# A nanobody against precorrin-2 dehydrogenase

The surface covered by this nanobody was mostly helical, with a short stretch of strand, and rich in charged and polar side chains. It belonged to precorrin-2 dehydrogenase from Prevotellaceae, and the sequence used may be a single domain of that enzyme.

Target sequence: MEYLPISIRISDARILIVGGGKVATHKAQILHRFTDKATVIAKEISDEIKALPFTTIERPFREKDLDGINLLFVVTGDHELNHQIKDLASKRGILTSVCDDPAACDFISPAIYRQDNLTIAVGSDSRDVKRSIRVRNRIQQAIENGELDIE

Starting nanobody: QVQLQESGGGSVQAGGSLKLSCAASGRNFSDYDMGWFRQAPGQDREFVATIYWSDVTKYADSVKGRFTISRDNAKNTGYLQMNSLKPEDTAVYYCAANRNGNLTDADDVVYWGQGTQVTVSS

The predicted pose of the binder on its target:
């Protein structure tokens, strides 16, 4: 599976996260470094997510929750539900990431280092996520220790 | 050079308390997530607690209600207050930091401290 690295403008995007557990919390924390605007829907939403400036709706997902959504993260603990939500999102043409099914993802999250408006992203087409993280960590350390000049 | 230095470890009886400190140097860490992992002999490092750059906190289930993570950005220092300690809490405790990763996963940690031993006697 091949991926084209791009930057998507999210200033006016309607972003939805379906899920409220550990994986959803991780995605929400990363997203919050880029925007204060997103909605989280799940039966149970972690206190960590509720502390973010995102809109939280504590109830089961409903198909109409996809109305007007541009970008979707499906991060429930239920593989079958995740697949069902992906199928509904695909019919609407919504760009969707699915946490437990890399083959169902329309986009992947690289390992990210961000300083101000500079972003360095390390991807491996989801084939070696641990390598992407190790490389991102090495680059970050080199920059922050003054071994790599990015000025 | 970016460094994390733990202190405050030691030996304590079950039910006792300890406060760990993690002094960061080489950079301002106010926009970092800071956290604690621990490692008992023969086991992998396990997540204990994190305080996100936004001051949101997260705890492992095994320590909820007993441990409190905090930070003082003016001193560039994080803290772990450990109350109601149990023999199962015996481990080397490591301070951890990152900006753009999952600080509940050891693989995402960019900076580790050297570790401080905590021993809880029954």
């Amino acid at each position: 599976m091949e991926y084209l690295p791009i930057s998507i403008r999210i200033s006016d995007a309607r972003i939805l996260i379906v899920g409220g557990g550990k994986v959803a919390t991780h995605k929400a924390q990363i997203l919050h470094r880029f925007t204060d605007k997103a909605t989280v829907i799940a039966k149970e939403i972690s206190d960590e997510i509720k502390a973010l400036p995102f809109t939280t709706i504590e109830r089961p997902f409903r198909e109409k929750d996809l109305d007007g959504i541009n970008l979707l993260f499906v991060v429930t603990g239920d593989h079958e539900l995740n697949h069902q939500i992906k199928d509904l999102a695909s019919k609407r043409g919504i760009l969707t990431s699915v946490c437990d099914d890399p083959a169902a993802c329309d986009f992947i999250s690289p390992a990210i280092y961000r300083q101000d408006n500079l972003t360095i992203a390390v991807g491996s087409d989801s084939r070696d996520v641990k390598r992407s993280i190790r490389v991102r960590n090495r680059i970050q350390q080199a920059i922050e220790n003054g071994e790599l000049d990015i000025e | 050079q970016v460094q994390l230095q733990e202190s405050g470890g030691g030996s304590v009886q079950a039910g006792g308390s300890l406060k760990l400190s993690c002094a960061a140097s080489g950079r301002n860490f106010s926009d970092y997530d800071m956290g604690w992992f621990r490692q008992a002999p023969g086991q992998d490092r396990e997540f204990v607690a994190t305080i996100y750059w936004s001051d949101v906190t997260k705890y492992a289930d095994s320590v909820k209600g007993r441990f409190t993570i905090s930070r003082d950005n003016a001193k560039n220092t994080g803290y772990l207050q450990m109350n109601s300690l149990k023999p199962e809490d015996t481990a080397v405790y490591y301070c951890a930091a990152n900006r753009n990763g999952n600080l509940t996963d050891a693989d995402d940690v960019v900076y580790w401290g050297q570790g401080t031993q905590v021993t809880v006697s029954s």

All structures and changes in binding were computed predictions, not laboratory measurements. Residues were numbered sequentially along each chain, without an antibody numbering scheme. Each round made one edit to the current lead, the best design up to that point.

## CDR1 and CDR3 around target Arg33

Round 1 changed aspartate 31 to asparagine in CDR1, where the aspartate's backbone had hydrogen-bonded to target Arg33. In the mutant, predicted binding was about preserved, and the starting design remained the current lead. Asn31 only grazed Arg33, while binder Asn100 gained a hydrogen bond to target Gln140. The charge at position 31 seemed to matter little.

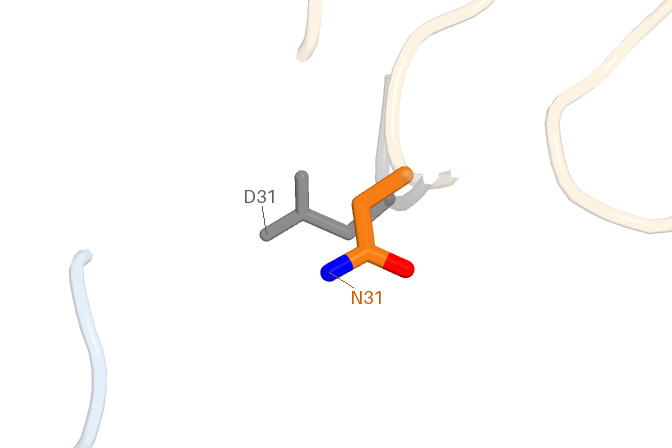
Aspartate 31 to asparagine, with the old side chain gray and the new one orange; target residues, blue in close-ups, were too distant to be drawn here. Throughout, dashed lines are the polar contacts of just the one model drawn; a bond that most other predictions lack is treated as absent in the text.

Round 2 changed arginine 99 to glutamine in CDR3. The arginine had hydrogen-bonded to the backbone of target Arg114 and, through its own backbone, to target Arg33, whose like charge lay close by. With glutamine, the binder was expected to bind less tightly, and the edit was dropped. The variant could not be placed reliably on the target, so the cause remained uncertain.

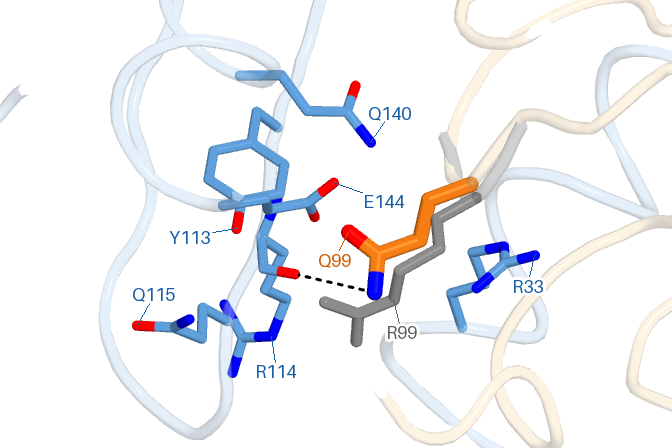
Arginine 99 to glutamine, near target Arg33, Arg114 and Glu144.

Round 3 changed tyrosine 32 to glutamine in CDR1. The tyrosine had rested against target Glu144 and hydrogen-bonded to it. The substitution reduced predicted affinity and was not kept. No dependable binding geometry emerged, but glutamine can also form hydrogen bonds, which suggested that the ring's shape or reach mattered.

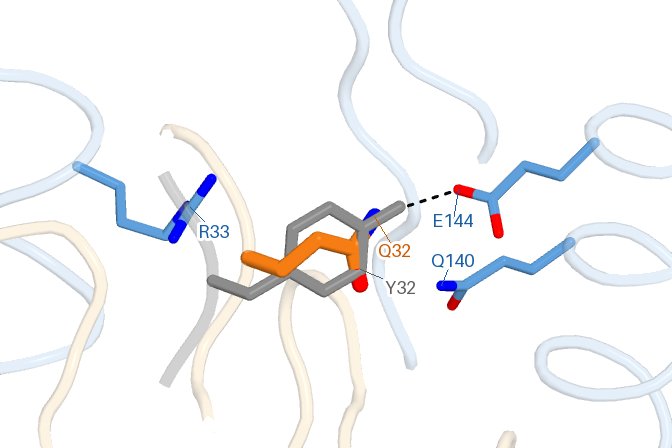
Tyrosine 32 to glutamine, with target Arg33, Gln140 and Glu144.

## CDR3 against the helices

Round 4 changed glycine 101 to isoleucine, at a point where the loop had only brushed target His26 and Arg136. The mutant's modelled binding was greatly diminished, so glycine stayed. Its new contacts could not be established. A branched side chain may have lacked room, or the loop may have needed backbone angles that only glycine adopts easily.

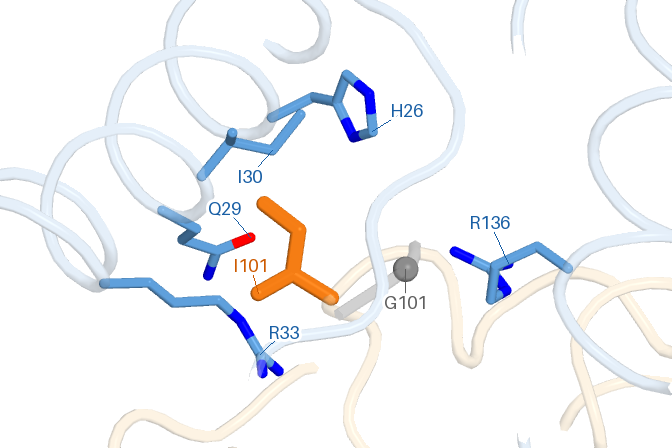
Glycine 101 to isoleucine, among target His26, Gln29, Ile30, Arg33 and Arg136.

Round 5 changed tyrosine 111 to arginine. The tyrosine had lain against target Gln141 and hydrogen-bonded to target Glu144. With arginine, the binder was expected to bind far less tightly, and the edit was discarded. The complex was too uncertain to inspect, but offering Glu144 an opposite charge apparently did not make up for losing the ring.

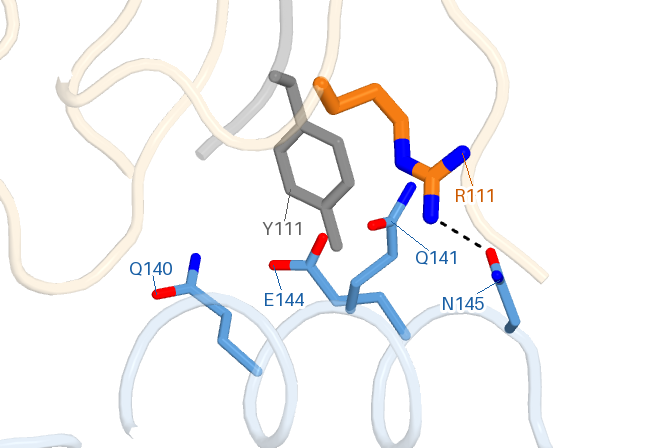
Tyrosine 111 to arginine, beside target Gln140, Gln141, Glu144 and Asn145.

Round 6 changed aspartate 108 to glutamate. The aspartate had touched target Ile133 and formed a salt bridge with target Arg136. The substitution enhanced predicted affinity, and this variant became the current lead. Glu108 kept the same partners, so the contacts alone did not explain the gain. Its extra methylene may have let the salt bridge form with less strain.

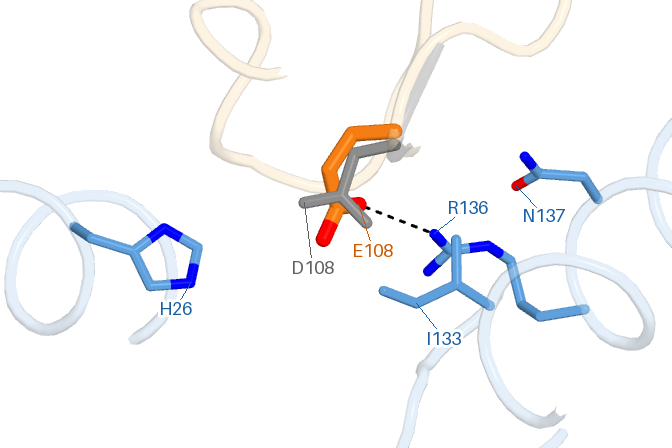
Aspartate 108 to glutamate, with target His26, Ile133, Arg136 and Asn137.

## The tyrosines of CDR2 and CDR1

Round 7 changed tyrosine 52 to lysine in CDR2, where the tyrosine had leaned on target Gln29. Computed binding fell sharply in the mutant, which was set aside. No trustworthy arrangement of the two proteins was found. A flexible, charged chain was probably a poor replacement for a flat packing surface.

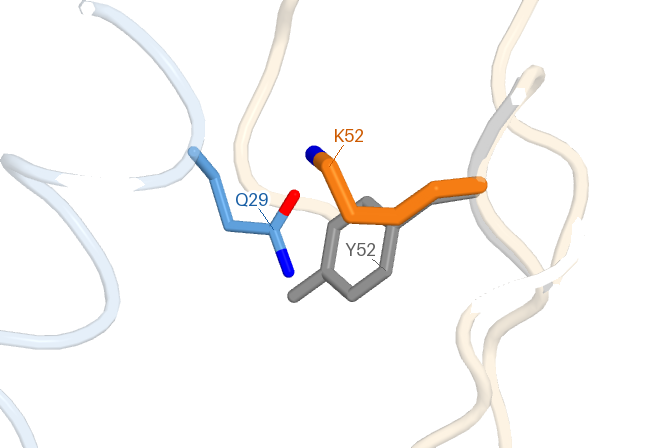
Tyrosine 52 to lysine, near target Gln29, with the variant overlaid on the earlier design's pose.

Round 8 changed tyrosine 32 to lysine, again replacing the residue that lay against target Glu144 and hydrogen-bonded to it. With lysine, much weaker binding was expected, and the tyrosine was retained. The variant's placement was unreliable. Since neither an amide nor a positive charge had served here, the aromatic ring was the likely missing ingredient.

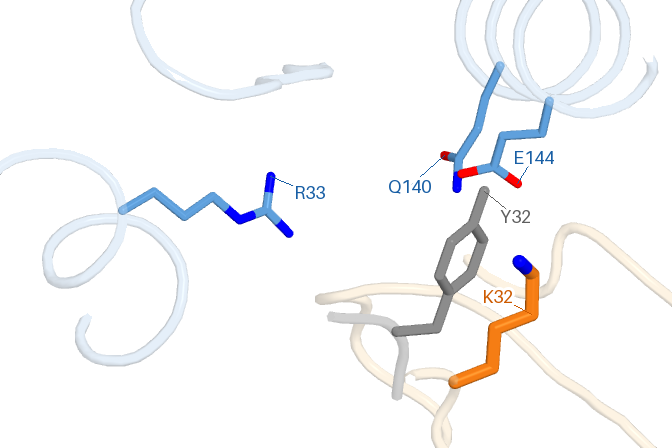
Tyrosine 32 to lysine, with target Arg33, Gln140 and Glu144.

## Along the helix from target Lys130 to Asn145

Round 9 changed aspartate 107 to valine in CDR3. The aspartate had made a salt bridge with target Lys130 and a backbone hydrogen bond to target Asn137. The substitution was roughly neutral for predicted affinity and was not carried forward. Val107 kept the backbone bond and traded the salt bridge for packing against target Ile133, while binder Val2 lost contact with target Glu144. The gain and losses may have cancelled.

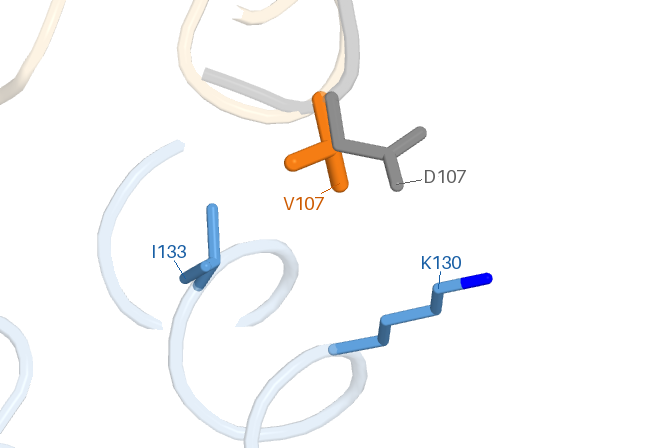
Aspartate 107 to valine, beside target Lys130 and Ile133.

Round 10 changed tyrosine 111 to aspartate, revisiting the partner of target Gln141 and Glu144. In this mutant, predicted binding was diminished, and the current lead stood. Asp111 lost the tyrosine's contacts and put a negative charge near Glu144. Among other shifts, binder Val2 lost its hydrogen bond to target Asn145, and binder Arg99 lost a salt bridge it had made with Glu144 in the current lead. Repulsion may have contributed, but arginine had fared even worse here, pointing to loss of the tyrosine as the shared cause.

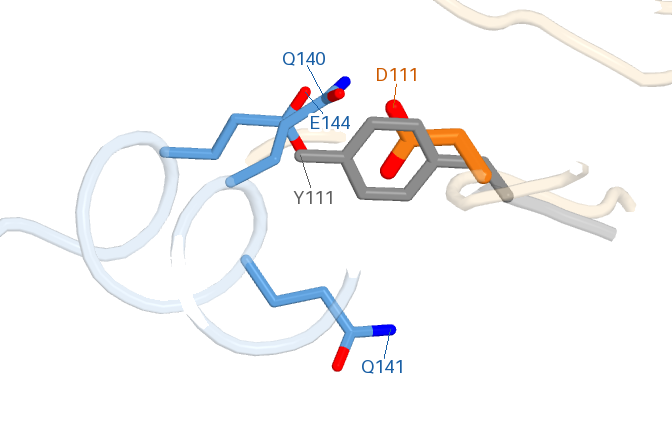
Tyrosine 111 to aspartate, with target Gln140, Gln141 and Glu144.

## Around target His26 and Glu48

Round 11 changed lysine 58 to glutamate in CDR2. The lysine had packed against target Glu48 and formed a salt bridge with it. With glutamate, the binder was expected to bind far more tightly, and the edit joined Glu108 in the current lead.

Glu58 still touched Glu48 and now hydrogen-bonded to target His26, as did binder Asn102 and Thr104. Target Glu144 lost its contact with binder Val2 and its salt bridge with binder Arg99. The new network around the histidine probably outweighed these losses, a reminder that an existing salt bridge need not be the best use of a position.

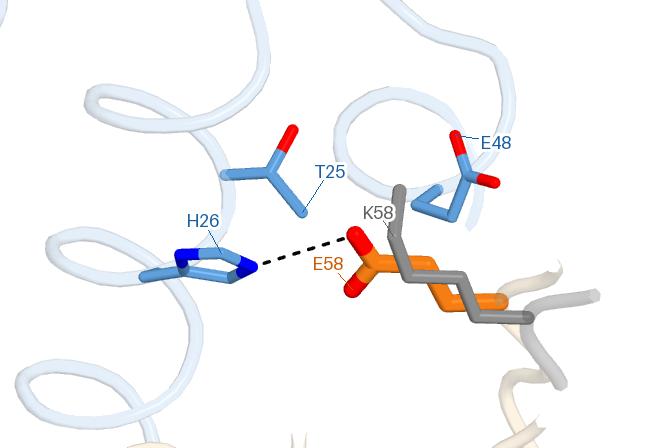
Lysine 58 to glutamate, with target Thr25, His26 and Glu48.

Round 12 changed asparagine 102 to arginine in CDR3. The asparagine had sat against target His26 and hydrogen-bonded to it. The substitution reduced computed affinity and was rejected. Arg102 made both kinds of contact too, leaving the decline unexplained, though a compact, neutral amide may have suited this network better.

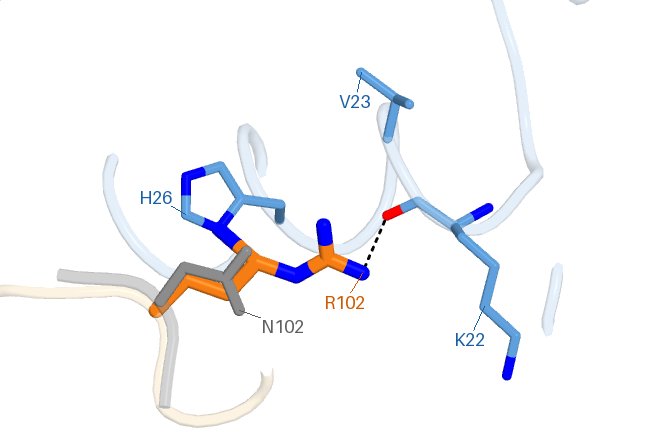
Asparagine 102 to arginine, near target Lys22, Val23 and His26.

## The target strand and nearby Glu144

Round 13 changed asparagine 100 to arginine. The asparagine had nestled against target Ile112 and Tyr113 and hydrogen-bonded to the backbone of target Arg114. The mutant's predicted binding was severely diminished, so asparagine remained. Without a credible model of the complex, the reason was a guess: arginine may have been too bulky, or repelled by the target's nearby arginines.

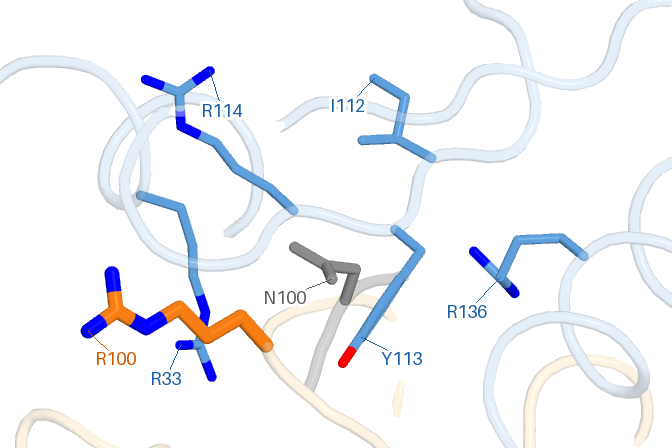
Asparagine 100 to arginine, overlaid on the earlier design's pose, with target Arg33, Ile112, Tyr113, Arg114 and Arg136.

Round 14 changed arginine 27 to leucine in CDR1, where the arginine had rested on target Glu144. With leucine, the binder was expected to hold less tightly, and the edit was left behind. Leu27 found no consistent partner on the target, probably because it lacked the reach and positive charge that suited the glutamate.

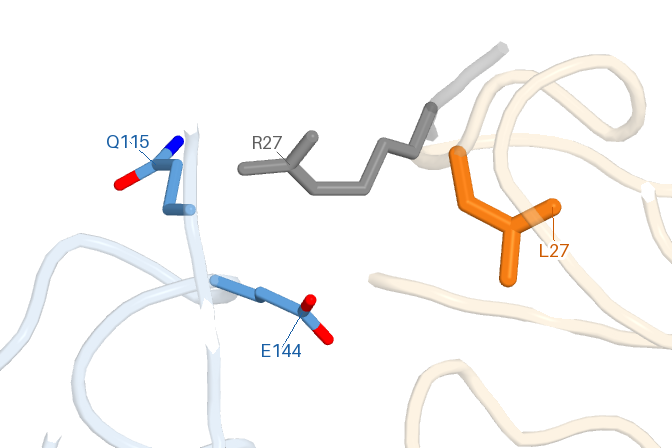
Arginine 27 to leucine, with target Gln115 and Glu144.

Round 15 changed arginine 99 to lysine. The arginine had still linked target Arg33 and Arg114 through hydrogen bonds involving backbone atoms, with its charge close to Arg33. The substitution enhanced predicted affinity and entered the current lead. Lys99 kept both bonds without the close approach of like charges. Since glutamine had done worse than arginine, the position seemed to favor a long, positive side chain that kept its charge clear of Arg33.

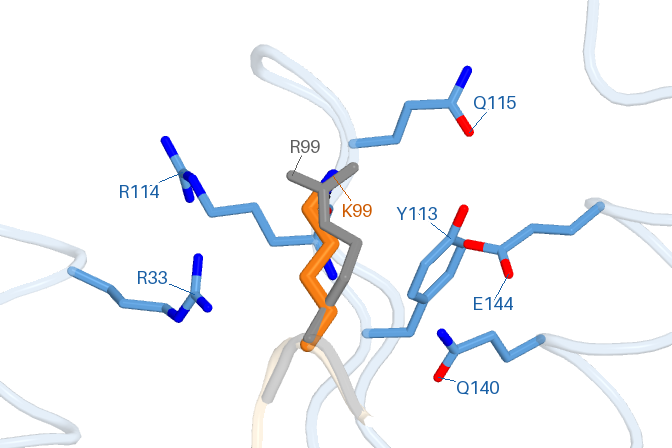
Arginine 99 to lysine, near target Arg33, Arg114 and Glu144.

## The whole interface

The best design overall carried three edits: aspartate 108 to glutamate, lysine 58 to glutamate and arginine 99 to lysine. It was predicted to bind far better than the starting nanobody, and its interface was modelled with confidence.

Final nanobody: QVQLQESGGGSVQAGGSLKLSCAASGRNFSDYDMGWFRQAPGQDREFVATIYWSDVTEYADSVKGRFTISRDNAKNTGYLQMNSLKPEDTAVYYCAANKNGNLTDADEVVYWGQGTQVTVSS

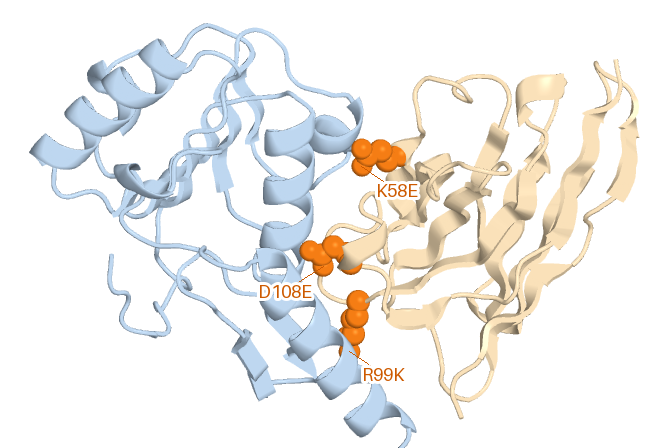
The final complex, with the target pale blue, the binder pale orange and the side chains that differed from the start as orange spheres.

The predictions favored a binder with tyrosines at positions 32, 52 and 111, lying against the target's polar Glu144, Gln29 and Gln141, and with Arg27 also reaching Glu144. They favored hydrogen bonds from binder Glu58, Asn102 and Thr104 to target His26, and a glutamate at 108 paired with target Arg136. Beside the target strand and Arg33, the preferred CDR3 segment was Lys99, Asn100 and Gly101. Binder positions 31 and 107 each tolerated the one uncharged replacement tried.

The edits to avoid, by these predictions, were those that traded an interface tyrosine for a charged or amide side chain, added bulk at positions 100 to 102, or removed the positive charge at 27 or 99. Charge pairing alone was a poor guide, and the shape and reach of each side chain appeared to matter at least as much.